Biochemist: The target is the LPS-assembly lipoprotein LptE from Oceanospirillaceae.

Target sequence: MFSSRLLSKTLVICLILLTSSCGWQLRGYHTGTLNISDLSLNTDKINHPQFSKVFKDTLASEYKIQISAQASVKTRIDRLSETKRVSSKDRAGDASEYEHTITLTITTELEQDSMTQSFISVQRQSYDQDNLLSSDMQERSAKRQAYQELTRQYASYLSKQLSK

Starting binder sequence: GLEEIRKELEELAKESGKIAVKDKGENTLYLPMPNGDAPSVIYDNKEKAFYFVYYEDGKEEVKKFEDADDLIDFIKEVVAQQ

This is the structural model for those sequences.
């Protein structure tokens, strides 16, 4: 027979664990509102493993959506285009900021419907020709932020399509 | 500079099939990998040193190398783990 002290402590620990689980569902701050847990992803038309990685990671971490070949929601990335332009110069006339514009075109198949939509992200990158390491890290960050934003735009779009 | 290591990196790309080698600028090489990681090699002319930006367990890491052979050995290790 368990002592009343041990049983009481075990009960409190179990209650704490239960409330932690409920807190995950109630907060919503860190998860999406999508009604699916997986989707298939076809990237055959593009050669962009970096975008694909961020797309999958963002869906998994922020929306709890996993990529599965057997998923009923089918997605295909039709195009990912990237442009980069100088958006600011320093006093000497050298580039001090770049603007990245990244456009995603993606097709979603829901049961028998097929829908194609485009999304755009604009992100800025600091640049210093005398500090190439920092500039490289800033470019990586700007591109990652753009890929995450495009994924969030897609998730929002998909949520609207699923609620029809 | 980067010209010496570029040849060895291109050989590594051919032999392993696990990286590509892309010029990103005068002193920067990109090493895209199929898994979506894209490490960089950056040469700083003032310091006469390389910086290697890479990924370990999904976290971005930076390591400095003054010796090109040490850099190549480390890149081979990173590639082999993938």
């Amino acid at each position: 027979m368990f002592s009343s002290r041990l049983l009481s402590k075990t009960l409190v620990i179990c209650l704490i664990l239960l409330t932690s689980s409920c807190g995950w569902q109630l907060r919503g701050y860190h998860t999406g509102t999508l009604n699916i847990s997986d989707l298939s992803l076809n990237t055959d038309k593009i050669n962009h493993p970096q975008f694909s990685k961020v797309f999958k990671d963002t869906l998994a971490s922020e929306y709890k959506i996993q990529i599965s070949a057997q998923a009923s929601v089918k997605t295909r990335i039709d195009r990912l285009s990237e442009t980069k332009r100088v958006s600011s110069k320093d006093r000497a006339g050298d580039a001090s900021e770049y603007e990245h514009t990244i456009t995603l075109t993606i097709t979603t198949e829901l049961e028998q419907d097929s829908m194609t939509q485009s999304f755009i992200s604009v992100q800025r990158q600091s640049y210093d020709q005398d500090n190439l390491l920092s500039s490289d890290m800033q470019e990586r960050s700007a591109k990652r932020q753009a890929y995450q934003e495009l994924t969030r735009q897609y998730a929002s779009y998909l949520s609207k399509q699923l609620s029809k | 500079g980067l010209e010496e290591i570029r040849k060895e990196l291109e050989e590594l790309a051919k032999e392993s099939g696990k990286i590509a080698v892309k010029d990103k600028g005068e002193n920067t090489l990109y090493l895209p990998m199929p898994n979506g990681d894209a490490p960089s090699v950056i040469y700083d002319n003032k310091e006469k040193a390389f910086y290697f930006v890479y990924y370990e367990d999904g976290k971005e890491e930076v390591k400095k190398f003054e010796d090109a052979d040490d850099l190549i050995d480390f890149i081979k290790e990173v590639v082999a783990q993938q």

Structural biologist: Every structure and effect we discuss is predicted, and none comes from measurement.

Biochemist: The first round is Y55E: keep or toss, binding-wise?

Structural biologist: Keep; predicted binding improves. On binder strand 4, Tyr55 hydrogen-bonds to the target's Arg140, whereas Glu55 forms a salt bridge with the target's Lys53. The binder's Asp37 and Glu60 also gain salt bridges, to target Lys53 and Arg144 respectively. An extra acid probably suits this basic patch. This becomes the running best.

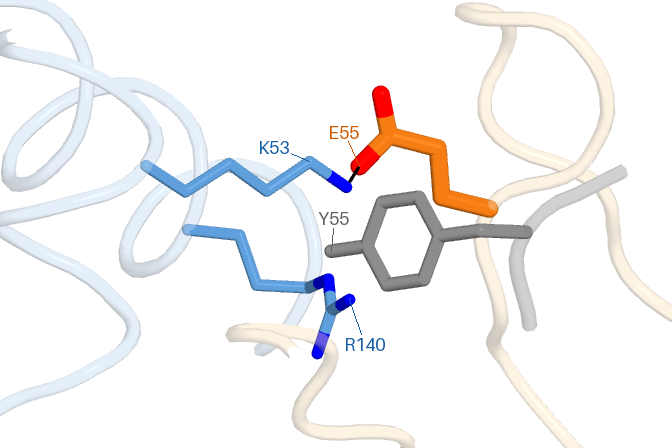
Y55E beside target Lys53 and Arg140, with the old side chain gray, the new one orange and target residues blue. In every panel, a dashed line is a polar contact in that particular model; the text counts only contacts that most of the models share.

Biochemist: True or false: A38P/V53E would cost the binder some of its binding.

Structural biologist: True, and the predicted loss is large. The binder's loop residue Ala38 rests against target Gln50 and makes a backbone hydrogen bond to target Arg140, which binder Val53 also contacts from strand 4. The variant has no reliable placement on the target. Proline may distort the loop, or glutamate may be costly to bury, but I can't separate the two.

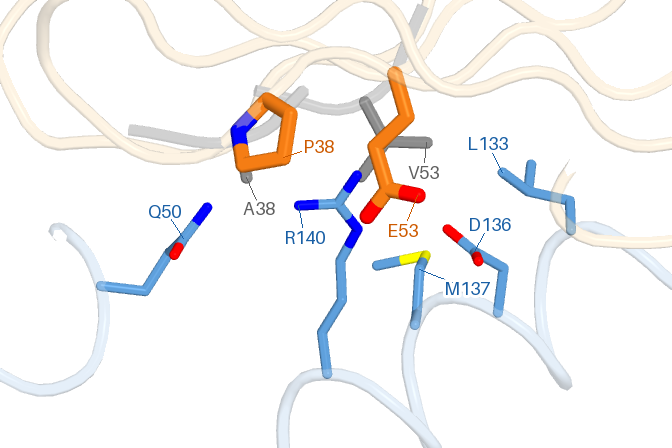
A38P/V53E with target Gln50, Leu133, Asp136, Met137 and Arg140.

Biochemist: Classify T28F/S40K as affinity-enhancing, affinity-reducing or neutral.

Structural biologist: Strongly affinity-reducing, by prediction. Thr28 on binder strand 2 only grazes target Leu132 and Asp136, while Ser40 on strand 3 hydrogen-bonds to that aspartate. Afterwards, the binder's position is too uncertain to assign contacts. Lysine near an acid sounds attractive, but there may be too little room for it, or for the phenylalanine.

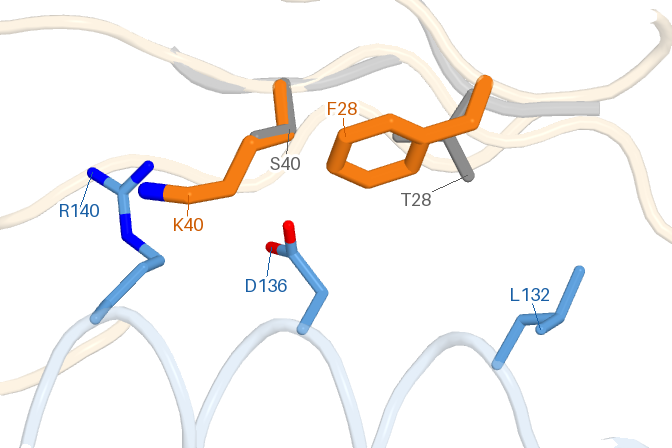
T28F/S40K laid onto the earlier design's pose, with target Leu132, Asp136 and Arg140.

Biochemist: What happens to binding if we go with M33V?

Structural biologist: It is predicted to weaken. Met33, in a binder loop, brushes target Pro49 and Gln50; valine reaches only Pro49. The binder's Asp37 loses its salt bridge to target Lys53 and takes over from Ala38 against Gln50, while binder Glu60 settles against target Arg140. A beta-branched residue may reshape the loop unfavorably.

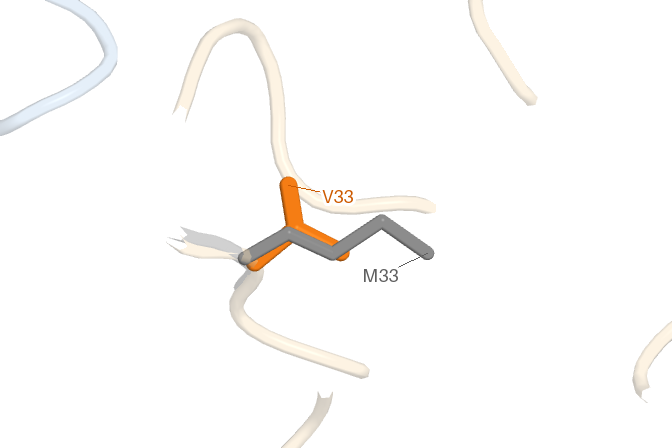
M33V, with no target residue near enough to draw.

Biochemist: Does A38V/E60K improve binding, or is it a liability?

Structural biologist: It's a serious liability in the predictions. Glu60 on binder strand 5 pairs with target Arg140 and Arg144, and binder Ala38 sits against target Gln50 and Arg140. No dependable complex emerges for the variant. Lysine could repel the arginines and valine could crowd the loop; either might be responsible.

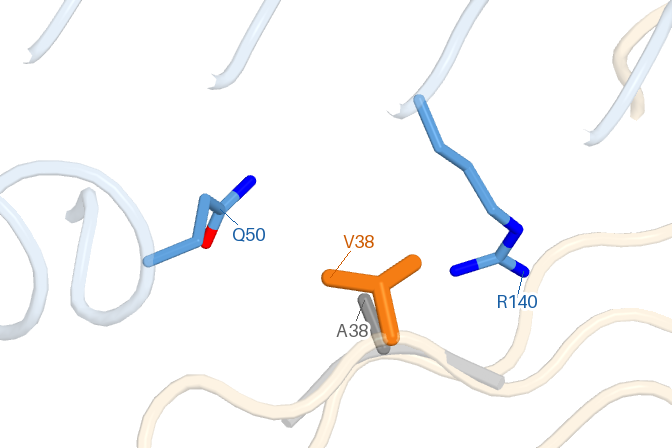
A38V with target Gln50 and Arg140.

Biochemist: Would M33E leave the binder binding any differently from the running best?

Structural biologist: Yes, more weakly, as modelled. Like valine, binder Glu33 keeps a faint contact with target Pro49 and loses Gln50, and binder Glu60 again leans against target Arg140. This time the Asp37 salt bridge survives, so its loss can't explain both results. Perhaps the loop prefers methionine's long, flexible, uncharged chain.

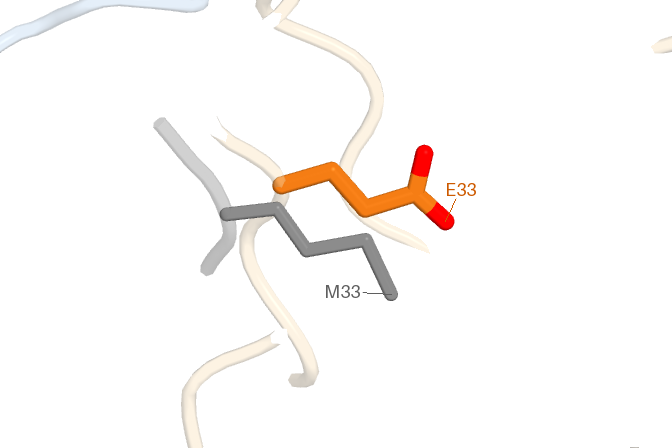
M33E, with no target residue close enough to show.

Biochemist: F52L/V78I: keep or toss?

Structural biologist: Keep; computed binding improves. Neither binder position 52, on strand 4, nor 78, on helix 2, steadily touches the target before or after. The binder's Val53 does gain contact with target Met137, so internal repacking may adjust how the sheet meets the target. Neither replacement can take the credit alone, and both join the running best.

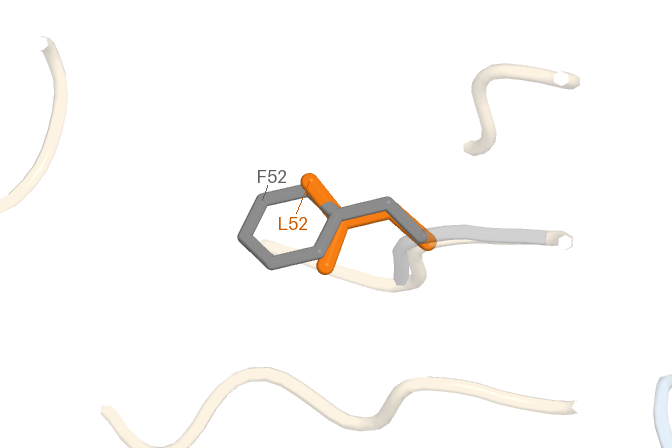
F52L, with no target residue within drawing range.

Biochemist: True or false: Y54W would cost the binder some binding.

Structural biologist: True, predicted binding drops. Tyr54 on binder strand 4 makes only glancing contact with target Arg140, and tryptophan does the same. The contacts don't explain this loss.

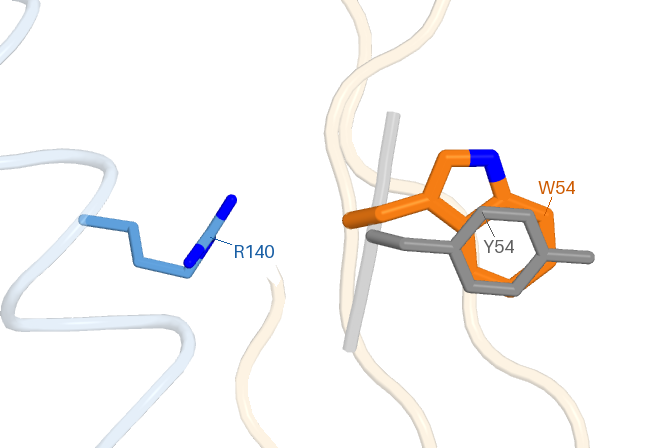
Y54W with target Arg140.

Biochemist: How would you classify D37K/I42T/E55N: affinity-enhancing, affinity-reducing or neutral?

Structural biologist: Affinity-reducing, by a wide predicted margin. The binder's Asp37, in a loop, and Glu55 both pair with target Lys53, while Ile42 on binder strand 3 nestles against target Leu132, Leu133 and Asp136. The variant can't be placed with any certainty. Reversing one charge and removing another plausibly spoils the attraction to Lys53, and the smaller, polar threonine would cover the leucines less well. Their individual shares are unknown.

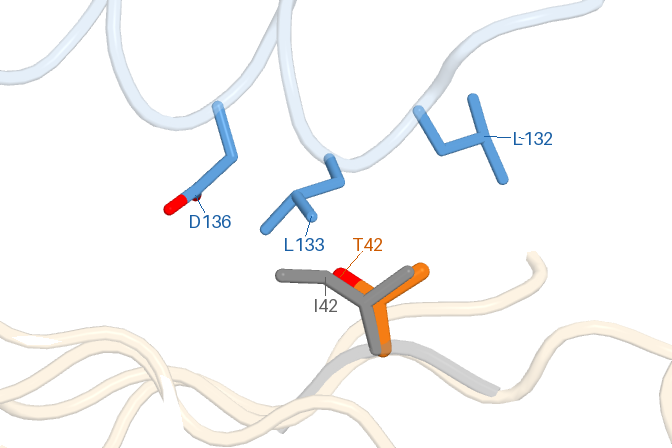
I42T laid onto the earlier design's pose, with target Leu132, Leu133 and Asp136.

Biochemist: What happens to binding with I5V/A20E/V53I?

Structural biologist: It is predicted to improve. Binder position 5, on helix 1, has no steady target contact either way, and loop position 20 goes from none to skimming target Asn47. Binder Val53 touches target Met137 and Arg140; the larger isoleucine also reaches Leu133 and Asp136. Meanwhile, the binder's Glu26 gains a hydrogen bond to target Tyr127 and lies against it and Leu132. Broader coverage may help, but this round doesn't isolate a cause. All three replacements enter the running best.

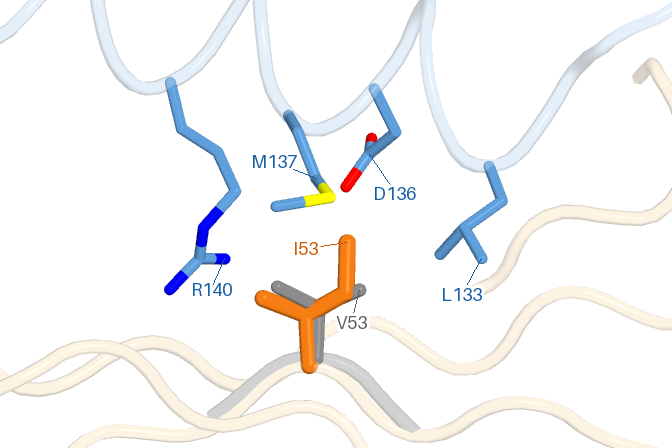
V53I with target Leu133, Asp136, Met137 and Arg140.

Biochemist: Does Y51F/I53V improve binding, or is it a liability?

Structural biologist: Neither; it's predicted to be neutral. On binder strand 4, Phe51 meets target Leu133 just as tyrosine does, suggesting the hydroxyl is dispensable. Binder Val53 gives up target Leu133 and Asp136, and binder Lys24 loses its salt bridge to Asp136, without evident cost. The running best stays.

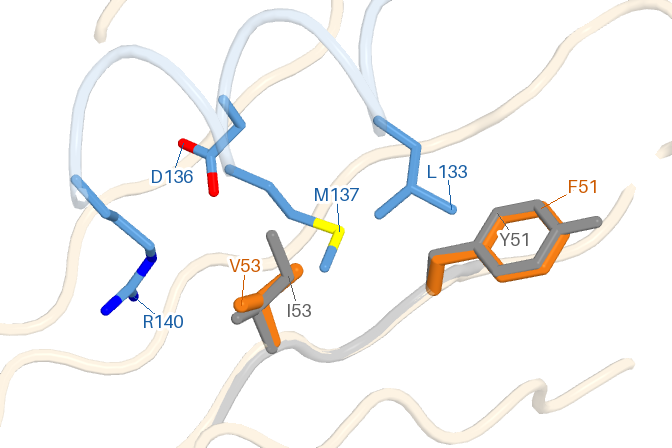
Y51F/I53V with target Leu133, Asp136, Met137 and Arg140.

Biochemist: Would T28I/Y51F bind any differently from the running best?

Structural biologist: No, essentially no differently in the predictions. Binder Ile28 makes fuller contact with target Asp136 than threonine does, and Phe51 still meets target Leu133. However, binder Glu26 loses its hold on target Tyr127 and Leu132. These changes may cancel, or each may matter little. Neither replacement is carried forward.

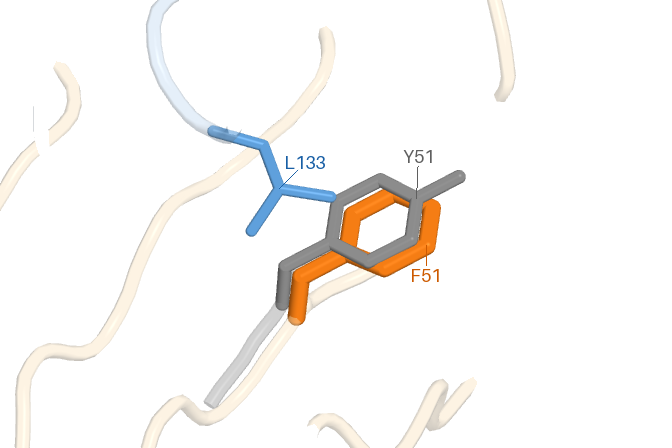
Y51F with target Leu133.

Biochemist: I53V by itself: keep or toss?

Structural biologist: Either. Expected binding is about the same, so the running best retains isoleucine. Binder Val53 keeps target Met137 and Arg140 but loses Leu133 and Asp136, and binder Lys24 again loses its bridge to Asp136. Since undoing V53I costs so little, isoleucine's extra contacts probably don't account for the gain from I5V/A20E/V53I on their own.

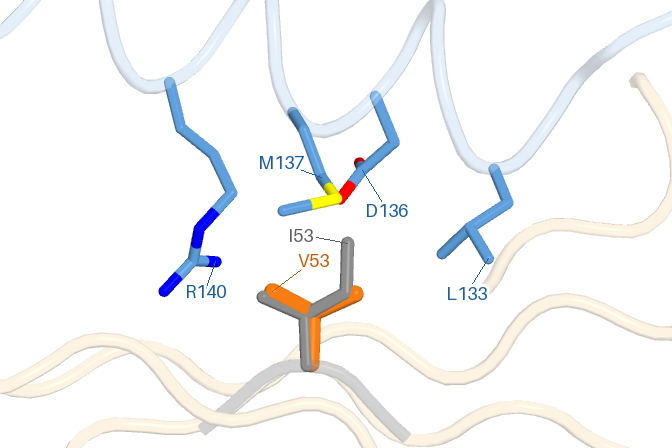
I53V with target Leu133, Asp136, Met137 and Arg140.

Biochemist: True or false: M33E/P39A/V62L would cost the binder some binding.

Structural biologist: True; modelled binding falls sharply. In the binder's loop, Met33 lightly touches target Pro49 and Gln50, and Pro39 grazes target Arg140. Val62 on binder strand 5 sits against target Leu133 and Met137. The variant yields no trustworthy arrangement. M33E alone is less damaging, so the other replacements probably add harm, perhaps by loosening the loop or crowding the hydrophobic contact.

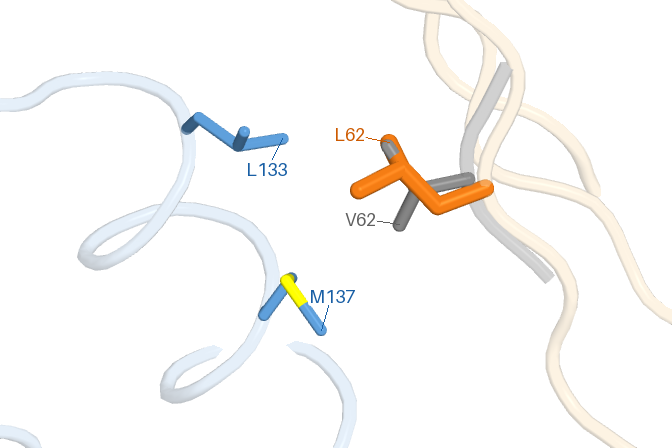
V62L with target Leu133 and Met137.

Biochemist: Is E56K affinity-enhancing, affinity-reducing or neutral?

Structural biologist: Neutral, as computed. Binder position 56, on strand 4, makes no lasting target contact as glutamate or lysine, which probably explains why reversing its charge is tolerated. The running best is unchanged.

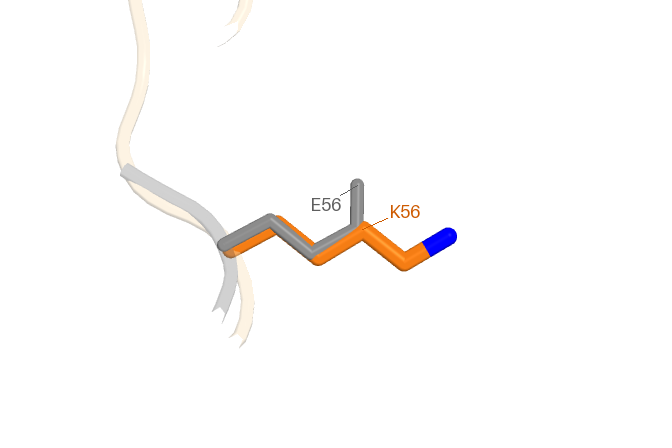
E56K, with no target residue near enough to appear.

Biochemist: Which design is best overall?

Structural biologist: The one carrying I5V/A20E/F52L/V53I/Y55E/V78I. It is predicted to bind far better than the start, and its interface is modelled with confidence.

Final sequence: GLEEVRKELEELAKESGKIEVKDKGENTLYLPMPNGDAPSVIYDNKEKAFYLIYEEDGKEEVKKFEDADDLIDFIKEIVAQQ

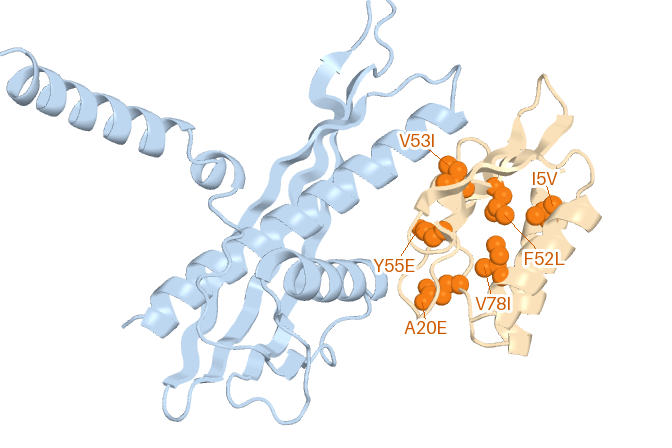
The whole final complex, with the target pale blue, the binder pale orange and side chains that differ from the start as orange spheres.

Biochemist: So what does this target want from a binder?

Structural biologist: The predictions favor a hydrophobic sheet face over target Leu132, Leu133 and Met137, supplied by binder Ile42, Tyr51, Ile53 and Val62. Position 51 accepts tyrosine or phenylalanine, and 53 accepts valine or isoleucine. Beside that face, they favor keeping small residues: binder Ser40 hydrogen-bonds to target Asp136 and Arg140, and binder Ala38 meets target Gln50 while its backbone bonds to Arg140.

Around the edge, they favor complementary charges. Binder Asp37 pairs with target Lys53, binder Glu60 with target Arg140, and binder Lys24 with target Asp136 and Glu139, while binder Glu26 hydrogen-bonds to target Tyr127. Glutamate is also favored over tyrosine at binder position 55, although its own salt bridge isn't among the final contacts.

The predictions argue for leaving the binder's Met33 and Tyr54 alone, despite their faint contacts. They also discourage lysine at binder positions 37, 40 or 60, proline or valine at 38, and polar residues at 42 or 53, though those warnings all come from combined replacements.